Biochemist: An arginine stands out among the many tyrosines at a site on Ependymin-related protein 1 from Haliotis asinina, the target of this nanobody.

The target sequence is SICCPPKQFNSYQYVTFVNSTTTIRALYYIVYDGDNQRYLITGDRNNKQLVGTTKVIYDYKKRIAYSIDAKARTCSKFPVQGQFEDQENVCVPGGAEILGPLFYGYNQSRLNSQSYAYNTTSLDGSHHNVVTTVSEDDCVPIVICTITTGGPGGNSLYTVGYNDFYPGIKDITVFDIPPYCNA

The starting nanobody is QLQLVESGGGLVQPGGSLRLSCEASGFISFFDFDYWYRQAPGKQRELVAFIDDDGDTDYADSVKGRFTISRDNAKNTVYLQMNSLRPEDTAIYYCAKLGDSEYFLGIYWGKGTPVTVSS

Here is the predicted structure of the unmutated complex.
């Protein structure tokens, strides 16, 4: 890997996805706890307000994912597939093309950044051109932009913006499993 | 691993009906976008119908008024009701879901179920 983000963080993720039939704008909140091989995502999608009635916790040590709706007091459990190291948005892969440093902001109010480009292919033949931009000094993710072409689902654009990035875990109790998950 | 399993395909006469089902197992996504595609021999895979997270639906012009997509979230199952079937509806039908994967948001595909409409 060229660089990796902090092993623990909290952040909002503003997601946009567009193809010929589908438009998504969503705001997620992620808590990533790499030291314990777990993370969670909460939020409501598709331009609705960020009111997290659904929380999904992925726990790779227990090999269980929990989909929790606190308002309805319901919980679904699913097996976790794959390895924790396979998680999206973990590291900039080795061999990525360097697009040069740039910055966000203006004058003296700057965040120095570095962009990288690379390509991947999915099993269905889709080709993904990924550009990821991170903070120059500490690999904090800023934005990911992926153009997908060549697959049976057609072309798409996917972007993720990271906002209010906070290294470390603000509140570890967000990972607590409610009693009604044990039914 | 995540799986989408279609069922309900088969041989039917013109004018007949079929109901396709797609059950998702082990799949968790914040995006409730469900699709039916079809691929006739020698043609590209084409979108037939989709249903978004609000339950709003849309259809290809060639099937409007004849096909209905629906979703049962309690069973994690998506349906395609196909009425007034025509020979040109003959194809392999695939269900698909939008989901997160690695560094992109992608479409997860079922294995397909064949539908043949002939006399």
């Amino acid at each position: 890997s060229i660089c990796c983000p902090p092993k623990q963080f909290n952040s909002y993720q503003y997601v946009t996805f567009v193809n010929s039939t589908t438009t998504i704008r969503a705001l997620y909140y992620i808590v990533y706890d790499g030291d314990n091989q777990r993370y969670l995502i909460t939020g409501d999608r598709n331009n609705k307000q960020l009111v997290g009635t659904t929380k999904v916790i992925y726990d790779y040590k227990k090999r269980i994912a929990y989909s929790i709706d606190a308002k309805a007091r319901t919980c679904s459990k699913f097996p976790v597939q794959g390895q924790f190291e396979d998680q999206e948005n973990v590291c900039v892969p080795g061999g990525a093309e360097i697009l040069g440093p740039l910055f966000y902001g203006y004058n003296q109010s700057r965040l120095n950044s570095q962009s990288y480009a690379y390509n991947t292919t999915s099993l269905d033949g889709s080709h993904h051109n990924v550009v990821t931009t991170v903070s120059e000094d500490d690999c904090v993710p800023i934005v990911i932009c992926t153009i997908t072409t060549g697959g049976p689902g057609g072309n798409s654009l996917y972007t993720v913006g990271y906002n209010d990035f906070y290294p470390g875990i603000k509140d570890i109790t967000v990972f607590d499993i409610p009693p009604y998950c044990n039914a | 691993q995540l799986q989408l399993v279609e069922s309900g395909g088969g041989l039917v006469q013109p004018g007949g009906s079929l109901r396709l089902s797609c059950e998702a197992s082990g799949f968790i996504s914040f995006f409730d976008f469900d699709y039916w595609y079809r691929q006739a021999p020698g043609k590209q895979r084409e979108l037939v119908a989709f249903i978004d997270d609000d339950g709003d639906t849309d259809y290809a012009d060639s099937v409007k008024g004849r096909f209905t997509i629906s979703r049962d979230n309690a069973k994690n199952t998506v349906y395609l009701q196909m009425n007034s079937l025509r020979p040109e509806d003959t194809a392999i039908y695939y269900c698909a879901k939008l989901g997160d994967s690695e560094y992109f948001l992608g479409i997860y595909w079922g294995k397909g179920t064949p539908v043949t409409v002939s006399s």

Structural biologist: Every structure here is predicted, and every verdict on binding comes from scoring its interface, with nothing measured. Numbering is sequential along each chain, without antibody conventions.

Biochemist: We begin with F50H, in the binder's CDR2. What happens?

Structural biologist: Phe50 rests against target Thr21. The replacement is predicted to improve binding, so this design becomes the template, our running best. His50 keeps the same partner, and its smaller, polar ring may suit a threonine better.

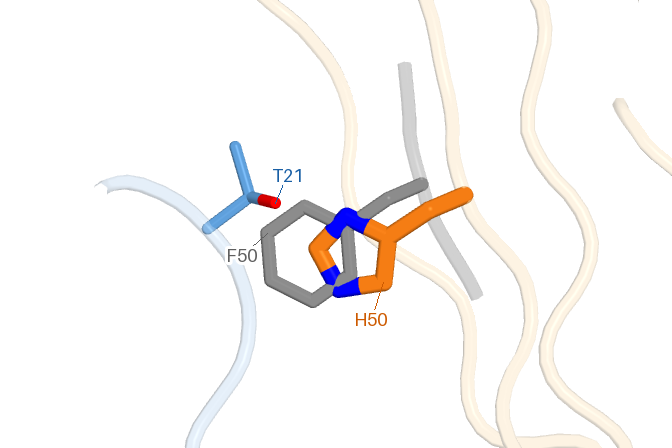
F50H beside target Thr21, with the old side chain gray, the new one orange and the target blue. In every panel, a dashed line is a polar contact in that particular model; the description keeps to bonds found in a majority of the models.

Biochemist: What about L105E, in CDR3?

Structural biologist: Leu105 lies against target Phe17 and Tyr158. The variant ranks far lower and is dropped. Glu105 cannot be placed reliably, but burying a charge against those rings would probably be costly.

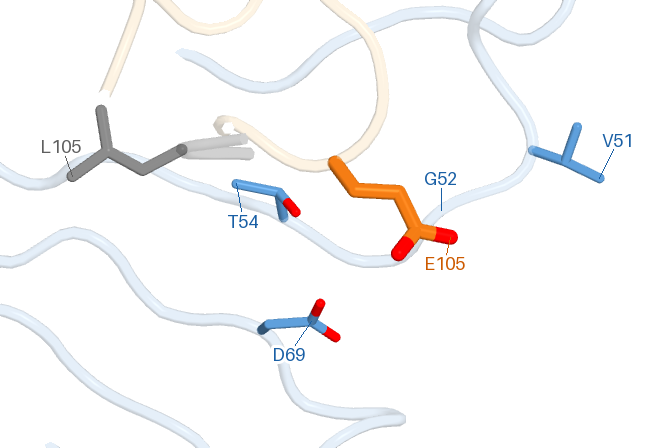
L105E with target Val51, Gly52, Thr54 and Asp69, the old binder overlaid on the new pose.

Biochemist: And L105M?

Structural biologist: Starting from the same leucine on the same rings, this step is slightly superior by the score and is kept. Met105 retains both partners and reaches target Ile24, perhaps through its flexibility, although binder Phe30 loses a backbone hydrogen bond to target Arg45.

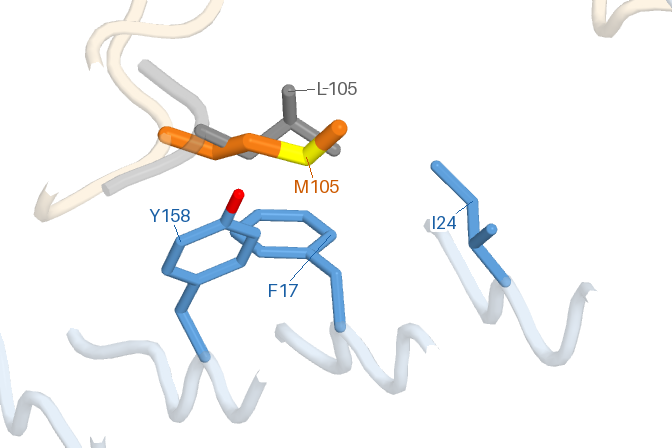
L105M with target Phe17, Ile24 and Tyr158.

Biochemist: How do F27L and I28M in CDR1 fare with E102T in CDR3?

Structural biologist: Phe27 touches target Tyr58, Ile28 target Phe78, and Glu102 target Asn89 and Val90. The trio ranks higher and becomes the template. Leu27 meets target Phe78, while Met28 grazes target Tyr58. Thr102 settles against target Ile30, Tyr32 and Tyr39, its backbone hydrogen-bonding to target Gln13 and Tyr162. That largely nonpolar pocket plausibly prefers an uncharged occupant, but no single replacement can take the credit.

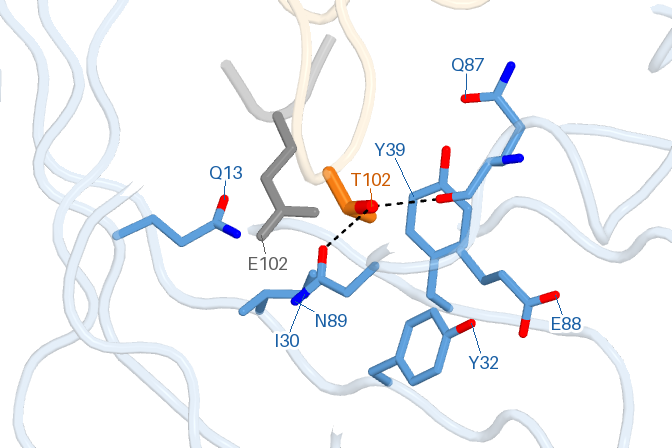
E102T with target Gln13, Ile30, Tyr32, Tyr39 and Asn89, the old binder overlaid on the new pose.

Biochemist: What does the reversal M28I do alone?

Structural biologist: Met28 has only that light contact with target Tyr58. Predicted binding is essentially unchanged, and methionine stays. Ile28 finds no lasting partner, suggesting that this side chain contributes little here.

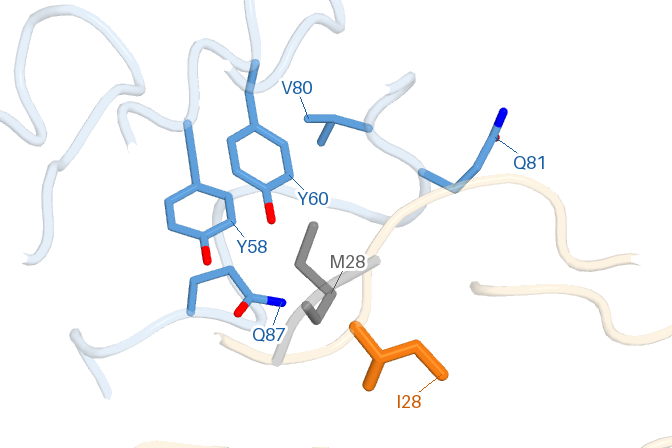
M28I with target Tyr58, Tyr60, Val80, Gln81 and Gln87.

Biochemist: And F33H, S101Q and T102W together?

Structural biologist: Phe33, in CDR1, contacts target Thr22 and Ile24. Ser101 brushes target Tyr39, Gln87 and Tyr158, and Thr102 occupies the pocket. This combination is superior by the score and carries forward. His33 keeps the same partners, and Gln101 remains peripheral. Trp102 reaches further, adding target Phe9, Ile41 and Val90. Fuller packing may help, though its effect is not isolated.

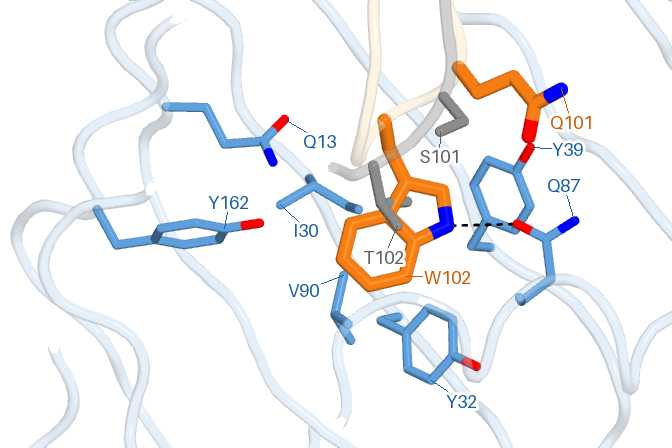
T102W and S101Q with target Ile30, Tyr32, Tyr39, Gln87 and Val90.

Biochemist: What comes of M28I with Y103N?

Structural biologist: Met28 now leans on target Ser67 and Phe78. Tyr103 lies along target Gln87, Asn89 and Val90, and hydrogen-bonds to the backbone of target Asp86. The pair is predicted to impair binding slightly, so the template stands. Ile28 meets target Val56, Tyr58 and Phe78, while Asn103 hydrogen-bonds to target Asn89 and Tyr162. The contacts offer no clear explanation for the dip.

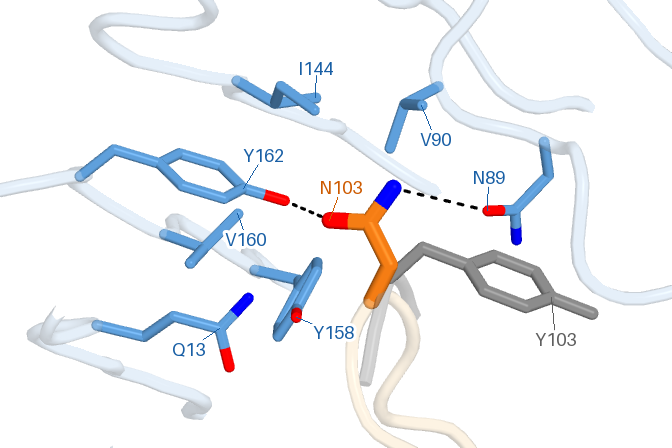
Y103N with target Asn89, Val90, Ile144 and Tyr162.

Biochemist: Suppose M28I comes with D32N and W102L?

Structural biologist: Met28 starts on target Ser67 and Phe78, CDR1's Asp32 forms a salt bridge with target Arg45, and Trp102 fills the pocket. The result ranks about level and is not adopted. Ile28 still touches target Phe78, Asn32 scarcely reaches the arginine, and Leu102 holds target Ile30, Tyr32 and Tyr39. Unless the effects cancel, neither the bridge nor the large ring seems essential.

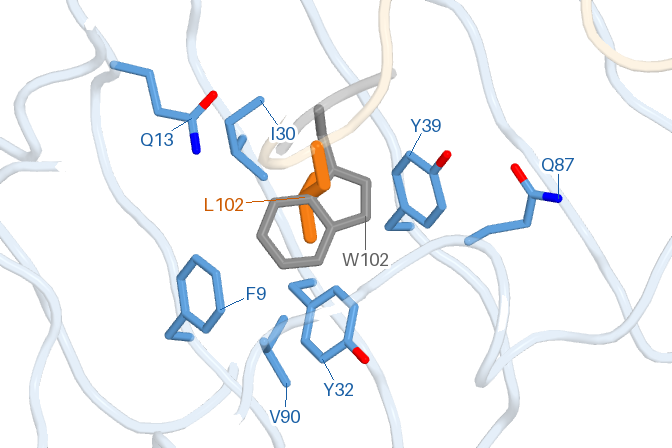
W102L with target Phe9, Ile30, Tyr32, Tyr39 and Val90.

Biochemist: What about Q101R, Y103N and I107L, all in CDR3?

Structural biologist: Gln101 skims target Gln87 and Tyr158, Tyr103 covers target Gln87, Asn89 and Val90, and Ile107 just reaches target Asn19. The set ranks slightly higher and is retained. Asn103 contacts target Ile144 and hydrogen-bonds to target Tyr118 and Thr146, while Arg101 and Leu107 hardly engage. Since Y103N also appears in a slightly inferior design, its value may depend on its companions.

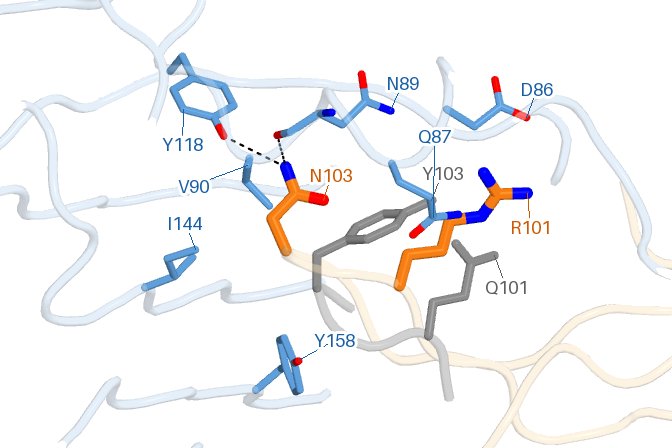
Y103N and Q101R with target Gln87, Asn89, Tyr118, Ile144 and Tyr158.

Biochemist: And restoring two phenylalanines, with L27F and H50F?

Structural biologist: Leu27 sits on target Phe78, and His50 by now only grazes target Thr21 and Thr22. The score hardly moves, leaving the template as it is. Phe27 adds target Tyr58 and Ala65, whereas Phe50 has no stable contact. A gain at one position might offset a loss at the other.

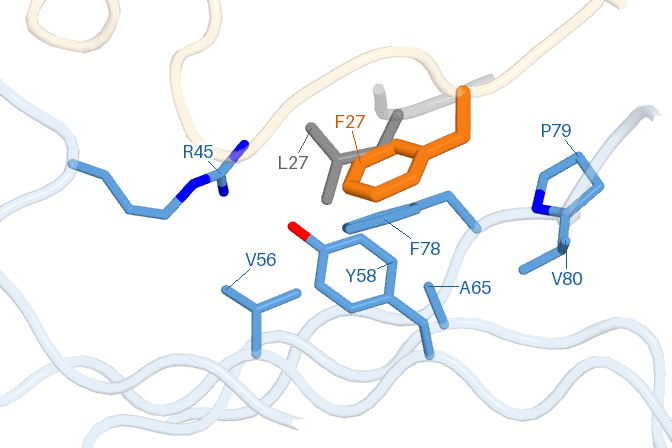
L27F with target Val56, Tyr58, Ala65 and Phe78.

Biochemist: How does W102I do alongside F104S?

Structural biologist: Trp102 contacts target Phe9, Ile30, Tyr32, Tyr39 and Val90, and Phe104 touches target His128. This step is predicted to improve binding and gives a new template. Ile102 keeps those pocket contacts except Phe9 and regains a backbone hydrogen bond to target Gln13. The Ser104 backbone bonds to target Tyr158, and Arg101 gains a salt bridge with target Glu88. Together, the smaller side chains may let the loop seat better.

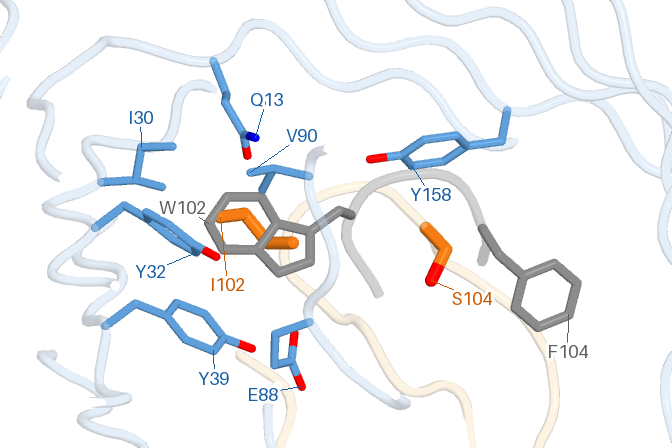
W102I and F104S with target Gln13, Ile30, Tyr32, Tyr39, Glu88 and Tyr158.

Biochemist: What follows from H50F, I102L and N103D?

Structural biologist: His50 brushes target Thr21 and Thr22, Ile102 holds the pocket, and Asn103 touches target Ile144 while hydrogen-bonding to target Tyr162. Far inferior by the score, the variant is discarded. Phe50 meets target Thr21, Leu102 lacks the contact with target Tyr39, and Asp103 makes only glancing contacts. The bridge to target Glu88 also disappears. A poorly accommodated charge at 103 is a reasonable suspect, since the other replacements each appear in neutral steps, but it is never tested alone.

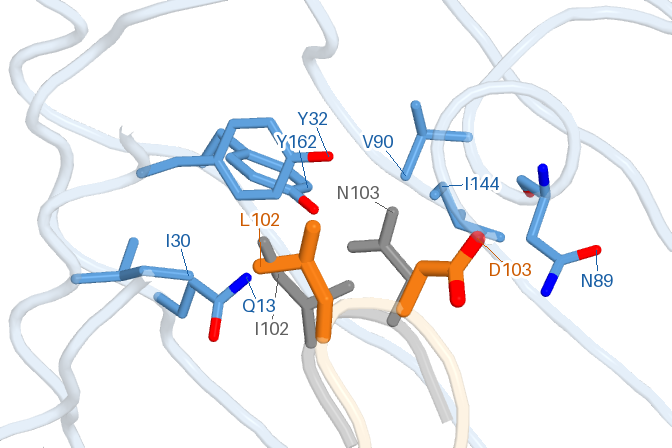
I102L and N103D with target Ile30, Tyr32, Val90, Ile144 and Tyr162.

Biochemist: And R101M, S104Y and M105I?

Structural biologist: Arg101 bonds to target Gln87 and Glu88, the Ser104 backbone bonds to target Tyr158, and Met105 covers target Phe17, Ile24 and Tyr158. This design ranks lower and is set aside. Met101 lies against target Asp86 and Gln87 but cannot form a salt bridge. Tyr104 preserves the backbone bond, and Ile105 trades target Ile24 for Val15. Either the lost charge or the altered packing could be responsible.

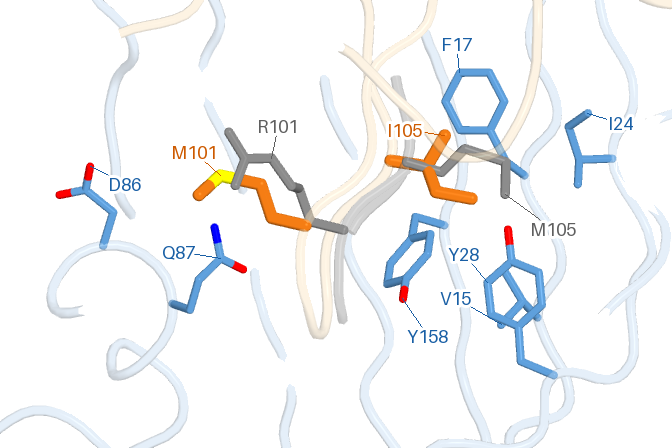
M105I and R101M with target Val15, Phe17, Ile24, Asp86, Gln87 and Tyr158.

Biochemist: What does D32N do by itself?

Structural biologist: Asp32 pairs with target Arg45. Predicted binding stays about the same, and the template keeps aspartate. Asn32 has no persistent contact, so the bridge seems worth little, perhaps because water competes for both charges.

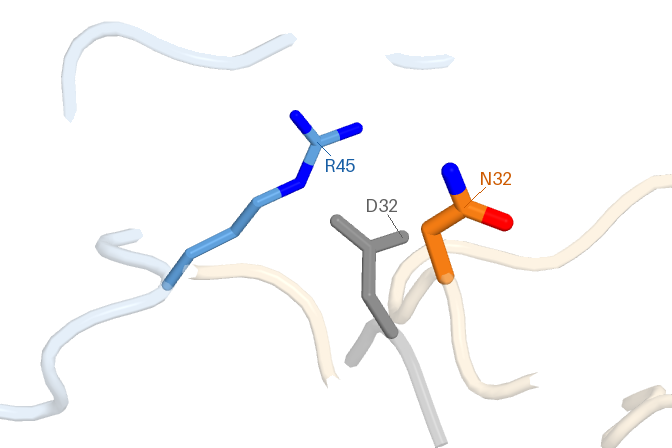
D32N with target Arg45.

Biochemist: Which design is best overall?

Structural biologist: The template that emerges from W102I and F104S ranks far higher than the start, with a confidently predicted interface. Relative to the start, it carries F27L, I28M, F33H, F50H, S101R, E102I, Y103N, F104S, L105M and I107L.

Its sequence is QLQLVESGGGLVQPGGSLRLSCEASGLMSFFDHDYWYRQAPGKQRELVAHIDDDGDTDYADSVKGRFTISRDNAKNTVYLQMNSLRPEDTAIYYCAKLGDRINSMGLYWGKGTPVTVSS

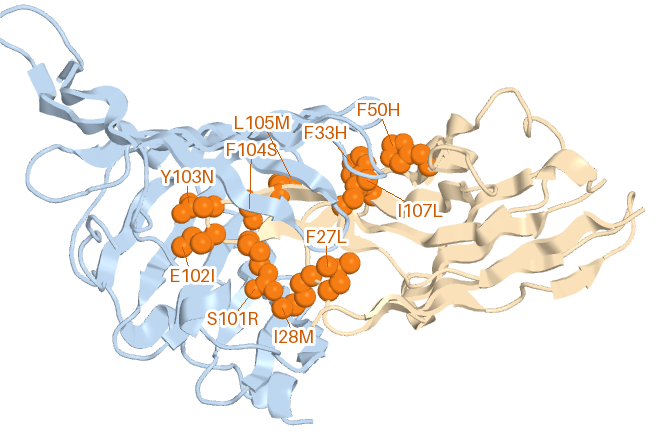
The final complex, with the target pale blue, the binder pale orange and side chains that differ from the start as orange spheres.

Biochemist: So what does this target want from a binder?

Structural biologist: The predictions favor a CDR3 with hydrophobic anchors: isoleucine at 102 against target Ile30, Tyr32 and Tyr39, and methionine, narrowly over leucine, at 105 against target Phe17, Ile24 and Tyr158. Around them they favor arginine at 101 near target Glu88, a neutral hydrogen-bonding residue at 103 and a small one at 104. Of these, only position 105 is tested alone.

The modelled interface also rests on unvaried binder residues: Phe30 and Phe31 around target Tyr28, Leu98 on target Phe17, and Trp109 at target Asp124. Binder positions 28 and 32 tolerate conservative replacements. The main thing to avoid appears to be negative charge at 105 and, less certainly, at 102 and 103.